# Nanobody design against ribosomal protein S27a

The surface covered by the starting nanobody combined a leucine- and tyrosine-bearing loop region with a neighbouring polar patch of aspartate, asparagine and threonine. It belonged to the target, ribosomal protein S27a (potato). All structures and binding effects described here were computed, and none was measured.

Target sequence: MTSLYKTFFETEPLDRPVPRPRLGGDPLHLWCKTTTGKTISLKVGLLYTVDNVKSVLQDKEGIPHDQQRLIYAGKQMEDGRTLSSYKVPNNATIHLALRLAGC

Starting nanobody: EVQLVESGGGLVQPGGSLRLSCVGSGRIDSSYSMGWYRQAPGQEPEFLARINSSGRIIYADSVKGRFTISRDLAKSTVYLQMDYLKPEDTAVYYCNAFKGYGYEAAWGQGTQVTVSS

Backbone model:
Amino acid sequence: MTSLYKTFFETEPLDRPVPRPRLGGDPLHLWCKTTTGKTISLKVGLLYTVDNVKSVLQDKEGIPHDQQRLIYAGKQMEDGRTLSSYKVPNNATIHLALRLAGC
Amino acid sequence: EVQLVESGGGLVQPGGSLRLSCVGSGRIDSSYSMGWYRQAPGQEPEFLARINSSGRIIYADSVKGRFTISRDLAKSTVYLQMDYLKPEDTAVYYCNAFKGYGYEAAWGQGTQVTVSS
Repeated sequence: MTSLYKTFFETEPLDRPVPRPRLGGDPLHLWCKTTTGKTISLKVGLLYTVDNVKSVLQDKEGIPHDQQRLIYAGKQMEDGRTLSSYKVPNNATIHLALRLAGC
Repeated sequence: EVQLVESGGGLVQPGGSLRLSCVGSGRIDSSYSMGWYRQAPGQEPEFLARINSSGRIIYADSVKGRFTISRDLAKSTVYLQMDYLKPEDTAVYYCNAFKGYGYEAAWGQGTQVTVSS
């Protein structure tokens, strides 16, 4: 009998055999626009928290996590919320503003 | 490449406690962001808790005051202490790890938690 785990992975809707579990965290591309006009490409997931996205930006751009303010659709995103809770679509633009100490 | 294994799930009565463990096969150091999610049948996965690479801890509102995340870097392990468990906490619990950028560094296979009398 064929292994059930092989059958499970091979029933994914993708044409290519990509063995990954489905947890509702499909890849999401974001465009992060800074106040200087720079646009940063981010590859994240819908189950990422806003805090995760800030960590990605710190690793890519060197901007300290605690100085970041992320804005989507005119509202500042809260660290403890997932991207899916803001219903962020693929290829969405988010804005990065820097938070100065004491602000 | 990090591989994660959850353990500590089981059957518990309402009001009880469980401690879940998530052990990494590679060295999990402070540069990793570690978190817990759960998924009940027919529902979308729910974020529960995270320790980020700076050591900051984040909880979902639904579990604040009842769940506690911690880690032991020497053992490459992250824990979820769950207290005052309710039948609504019944789900498969998953741990997650990522380092730097990327959308999914690693997920565990899950451990079942059932809260029932």

Numbering is sequential along each chain rather than by an antibody scheme. Mutations always refer to the binder, and each mutant was compared with the parent sequence, the best design up to that point.

## 1. R56K + I58E + G102Q + Y103L

This mutant was predicted to bind worse, and no reliable pose emerged. In the parent sequence, CDR2 Arg56 had formed salt bridges with target Asp51 and Asp79, against which Ile58 also rested. In CDR3, the Gly102 backbone had hydrogen-bonded to target Tyr48, and Tyr103 had touched target Pro27 and Lys43. A glutamate beside the aspartates may have been repelled, but no mutation was isolated.

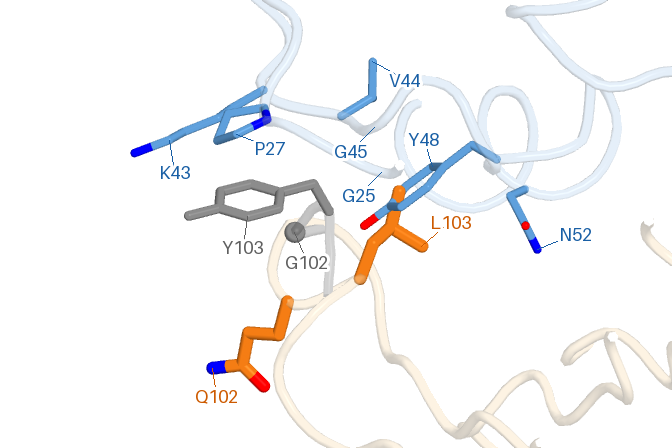
Y103L and G102Q are overlaid on the earlier pose near target Pro27, Lys43 and Tyr48, with old side chains gray, new ones orange and target residues blue. Each close-up shows one of several predicted models, with close polar atoms joined by dashes; only those that persist from model to model count as bonds in the text.

## 2. I57L + I58T + F98M + G100H

Computed binding went up, and this became the parent sequence. Thr58 stayed against target Asp51 and Asp79 and added a hydrogen bond to Asp51. In CDR3, Met98 reached target Tyr48, where phenylalanine had made no lasting contact, and His100 hydrogen-bonded to target Asp59. Position 57 stayed off the interface. The pose shifted, costing contacts from binder Pro45, Tyr101 and Gly102, but the new polar partners for the aspartates plausibly compensated.

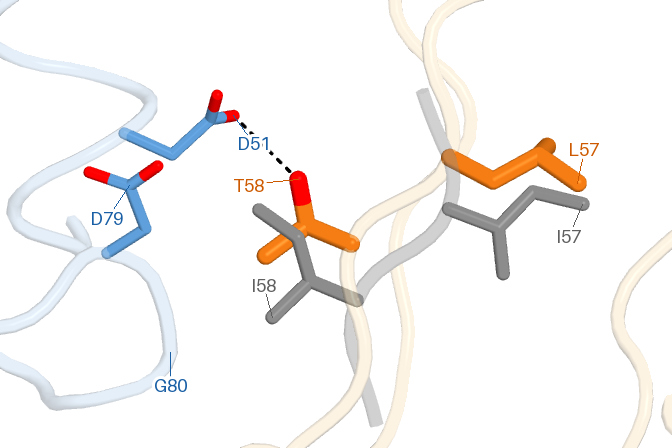
I58T and I57L are shown with target Asp51, Asp79 and Gly80.

## 3. R50L + R56T

The pair came out behind in the prediction, with no dependable placement. In CDR2, Arg50 had hydrogen-bonded to target Thr49 and leaned on target Asn52, while Arg56 by then lay against target His65. Removing both positive charges near an acidic patch may have mattered.

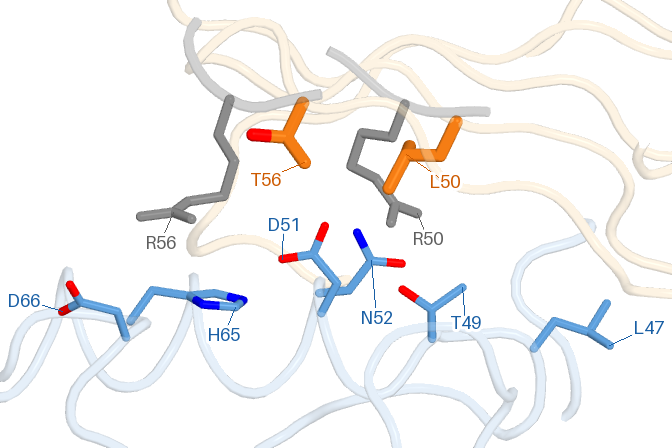
R50L and R56T are shown with target Thr49, Asp51, Asn52 and His65.

## 4. R50L + R56P

The predicted effect was negative, and the pose was again uncertain. The same arginine contacts were at stake, and proline may also have constrained CDR2. With R50L present in both mutants, the blame could not be divided between positions.

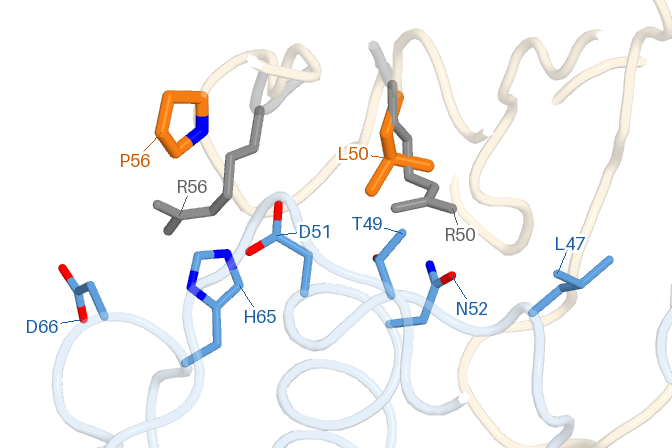
R50L and R56P appear alongside target Thr49, Asp51, Asn52 and His65.

## 5. R56K + Y103S

This mutant was expected to be a much weaker binder and had no convincing pose. Lysine kept the charge of Arg56 but lacked the flat guanidinium group, which may have suited target His65. Tyr103 had no stable contact in this parent sequence, so the contacts did not explain the size of the drop.

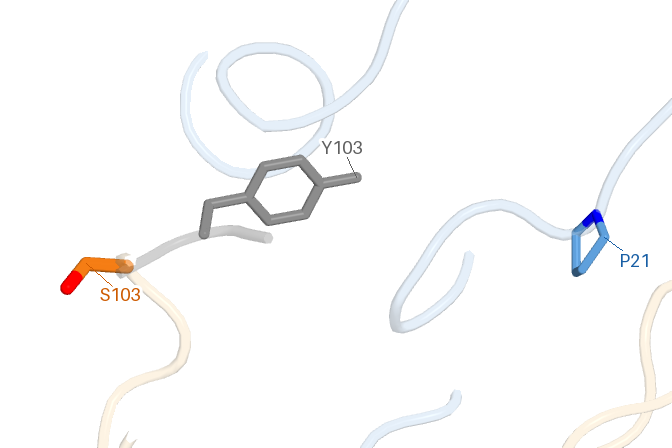
Y103S is shown near target Pro21.

## 6. A105E

Computed binding rose sharply, and the mutation was carried forward. CDR3 Ala105 had only grazed target Pro21, whereas Glu105 lay against target Tyr48 in a shifted pose. No salt bridge appeared, so the longer side chain may have helped by packing and by reseating the loop.

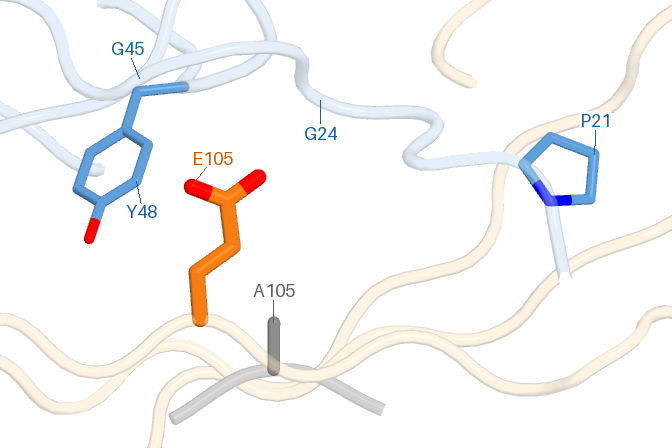
A105E is shown with target Pro21, Gly24, Gly45 and Tyr48.

## 7. N52H + K99R

This mutant came out ahead in the prediction and became the parent sequence. CDR2 His52 kept the asparagine's hydrogen bond to target Ser55, and also bonded to and rested on target Asp51. CDR3 Arg99 made a backbone hydrogen bond with target Tyr48, which lysine had scarcely reached, and His100 gained contact with target Val56. Either mutation could have supplied the benefit.

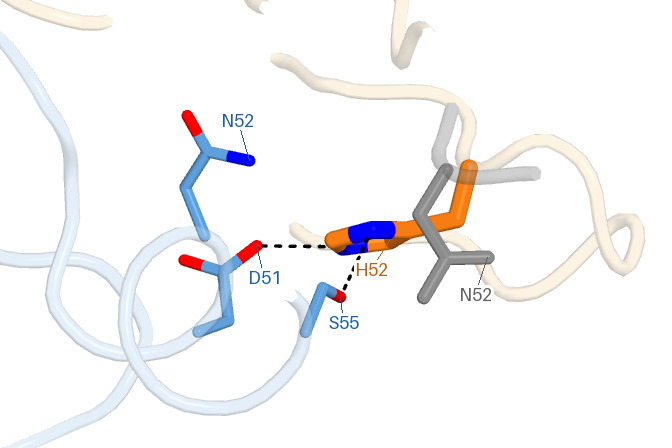
N52H is shown beside target Asp51, Asn52 and Ser55.

## 8. T58Q + Y103W

The mutant was predicted to bind worse. Gln58 traded the hydrogen bond to target Asp51 for one to the backbone of target Asp79. Trp103 still covered target Pro27, Lys43 and Val44 but missed Tyr48, which the tyrosine had reached. Arg56 gained a salt bridge with target Asp51, while binder Ser33, Phe47 and Arg50 lost contacts. The larger side chains may have fitted less closely.

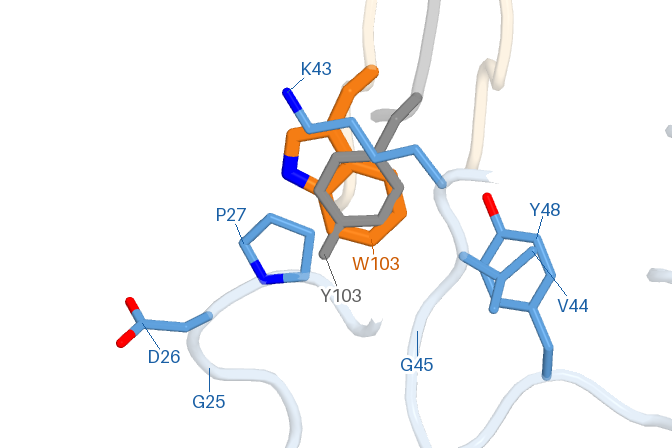
Y103W is shown among target Pro27, Lys43, Val44 and Tyr48.

## 9. R56T + T58Y + Y59N + R99W

The predicted effect was strongly negative, and the pose moved. Thr56 lost the arginine's hold on target His65, and Tyr58 lay on target Asp79 and Gly80 without bonding to Asp51. Asn59 lost a marginal touch on target Gly80, and the backbone bond at position 99 switched from target Tyr48 to Ser55. Arg50 also lost its salt bridge with target Asp51, so weaker polar pairing was a possible cause.

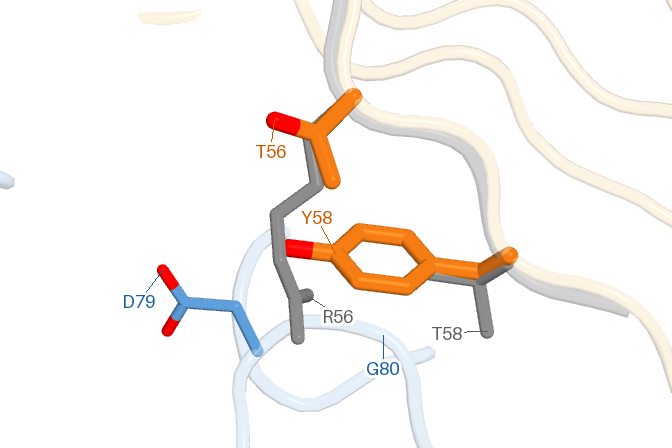
T58Y and R56T are shown near target Asp79 and Gly80, with the old binder overlaid on the new pose.

## 10. R50G + Y101N

Computed binding went up, and both mutations were kept. Gly50 gave up the arginine's contacts with target Thr49, Asp51 and Asn52, and binder His52 also let go of Asp51. However, Arg56 now formed the salt bridge with target Asp51 and hydrogen-bonded to target Ser55. CDR3 Asn101 settled against target Asp59, which tyrosine had only brushed. Arg50 was thus dispensable in this setting, perhaps because Arg56 could take over.

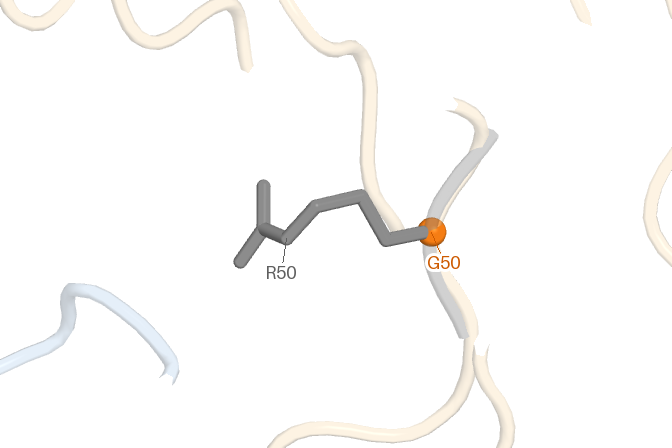
R50G is shown with the old binder overlaid on the new pose and no target residue close enough to draw.

## 11. Y103K

This mutant fell far behind in the prediction. Tyr103 had spanned target Pro27, Lys43, Val44 and Tyr48, whereas lysine held none of them. The pose shifted, and His100 and Asn101 lost contacts around target Val56 and Asp59. The ring probably braced CDR3, a role poorly suited to a flexible cation near target Lys43.

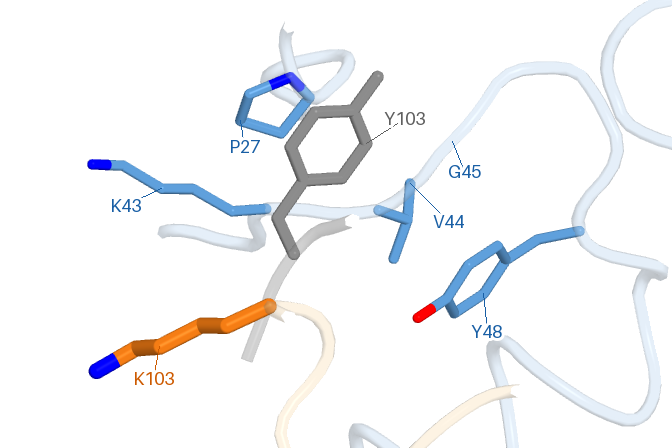
Y103K is shown with target Pro27, Lys43, Val44 and Tyr48.

## 12. T58R

The mutant was predicted to bind much worse. Thr58 had simply rested on target Asp79. Arginine added salt bridges with target Asp51 and Asp79, and binder Asp61 moved away from the like charge of target Glu78. These favorable-looking changes did not explain the result, although the shifted pose suggested that the long side chain was hard to accommodate.

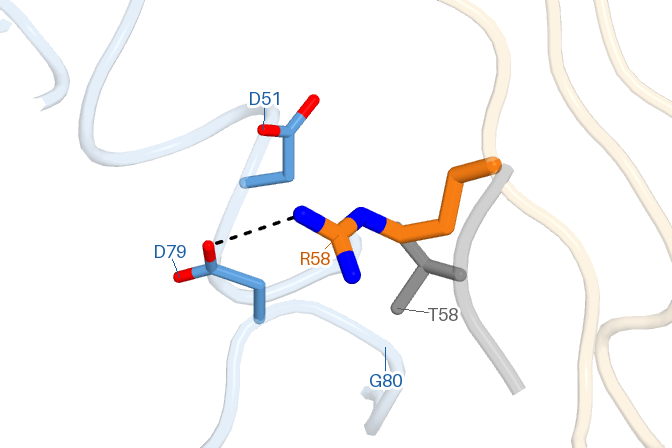
T58R is shown beside target Asp51, Asp79 and Gly80.

## 13. H52L + R56Y + T58D + Y103M

Computed binding dropped steeply, and no reliable pose remained. His52 had barely met target Ser55, but Arg56 had engaged target Asp51, Ser55 and His65. Asp58 put a negative charge where threonine had touched target Asp79, and Met103 removed the ring from the target's Pro27 patch. Several of these changes could have contributed.

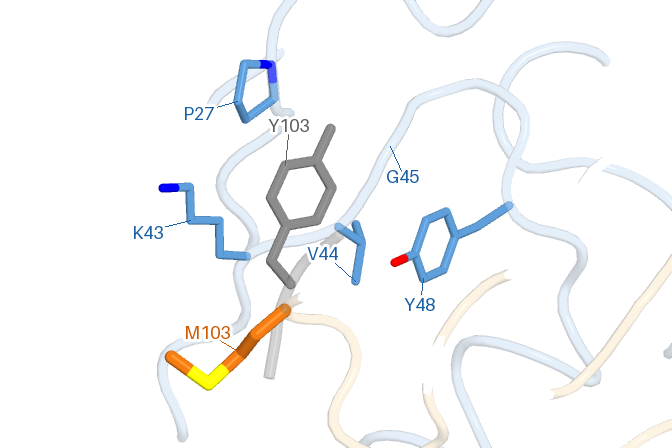
Y103M is overlaid on the earlier pose near target Pro27, Lys43, Val44 and Tyr48.

## 14. M98I + H100G

This was expected to be a far weaker binder. Ile98 kept target Tyr48 but exchanged target Leu47 for Asn52. Gly100 only skimmed the helix where histidine had covered target Ser55, Val56 and Asp59 and hydrogen-bonded to Asp59. The pose shifted and Thr58 left target Asp79. Losing the imidazole was a plausible cause, though it was not tested alone.

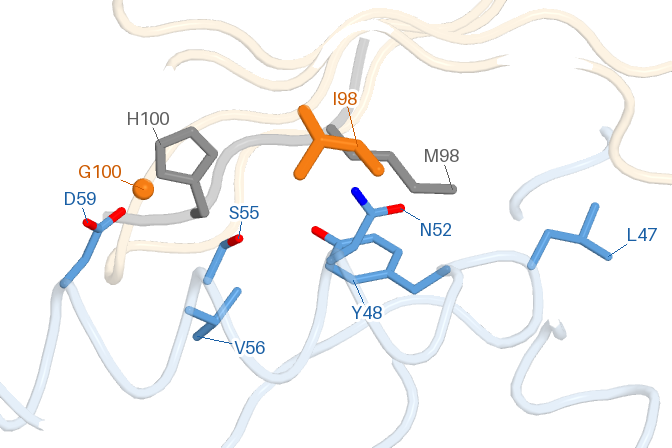
H100G and M98I are shown with target Leu47, Tyr48, Ser55, Val56 and Asp59.

## 15. M98A + E104P

The predicted effect was large and negative, with no trustworthy pose. Alanine lacked the reach that had let Met98 cover target Leu47 and Tyr48. Proline, which is rigid and has no amide hydrogen, may have disrupted the backbone hydrogen bond between binder Glu104 and target Tyr48.

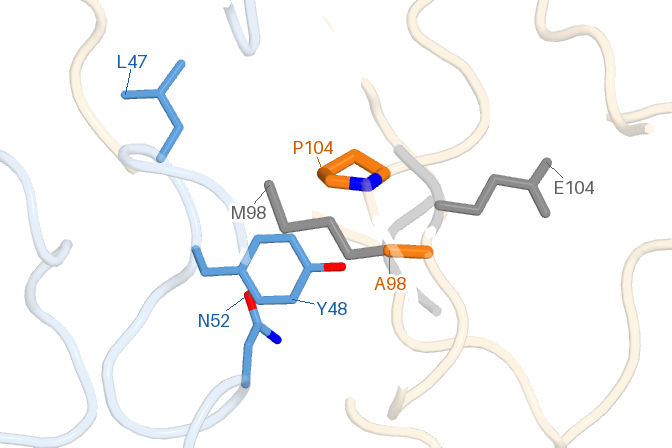
M98A and E104P are overlaid on the earlier pose near target Leu47, Tyr48 and Asn52.

## 16. Y103H

Computed binding went down. Histidine retained target Pro27, Lys43 and Val44 but missed Tyr48. Binder Glu104 also lost its bond to Tyr48, and His100 and Asn101 lost packing on target Val56 and Asp59, respectively. The smaller ring seemed to support the loop only partly, though better than lysine had.

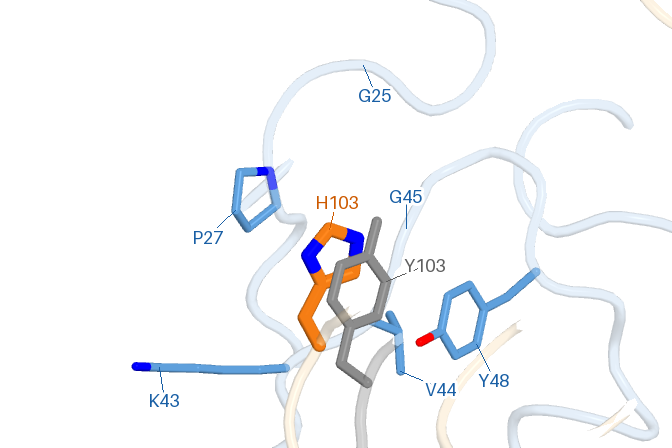
Y103H is shown among target Pro27, Lys43, Val44 and Tyr48.

## What the predictions favor

The best design was mutant 10, carrying R50G + N52H + I57L + I58T + F98M + K99R + G100H + Y101N + A105E. It was predicted to bind far better than the start, with a confidently modelled interface.

Final nanobody: EVQLVESGGGLVQPGGSLRLSCVGSGRIDSSYSMGWYRQAPGQEPEFLAGIHSSGRLTYADSVKGRFTISRDLAKSTVYLQMDYLKPEDTAVYYCNAMRHNGYEEAWGQGTQVTVSS

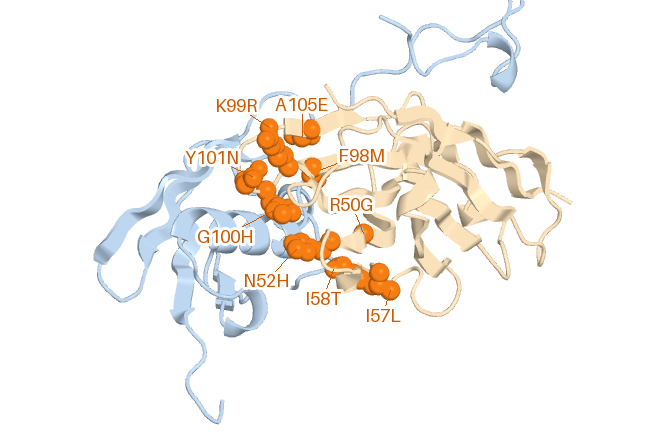
The final complex shows the target in pale blue, the binder in pale orange and side chains that differ from the start as orange spheres.

The predictions favored hydrophobic cover for target Leu23 and Leu47, supplied by framework Tyr37, Pro45, Tyr94 and Trp107, none of which was varied. CDR3 surrounded target Tyr48 with the side chains of Met98, Tyr103 and Glu105 and the backbone at positions 99 and 104. Single mutations supported glutamate over alanine at 105, and tyrosine over histidine or lysine at 103.

The target's aspartates appeared to suit polar binder partners: His100 and Asn101 at Asp59, Arg56 at Asp51, and a compact Thr58 at Asp79. Most of that evidence came from combined mutations.

The predictions argued against bulky or charged residues at binder position 58, even when salt bridges formed. Mutants that replaced Arg56, trimmed Met98 or His100, or introduced proline at 104 also fared poorly, though always alongside other changes.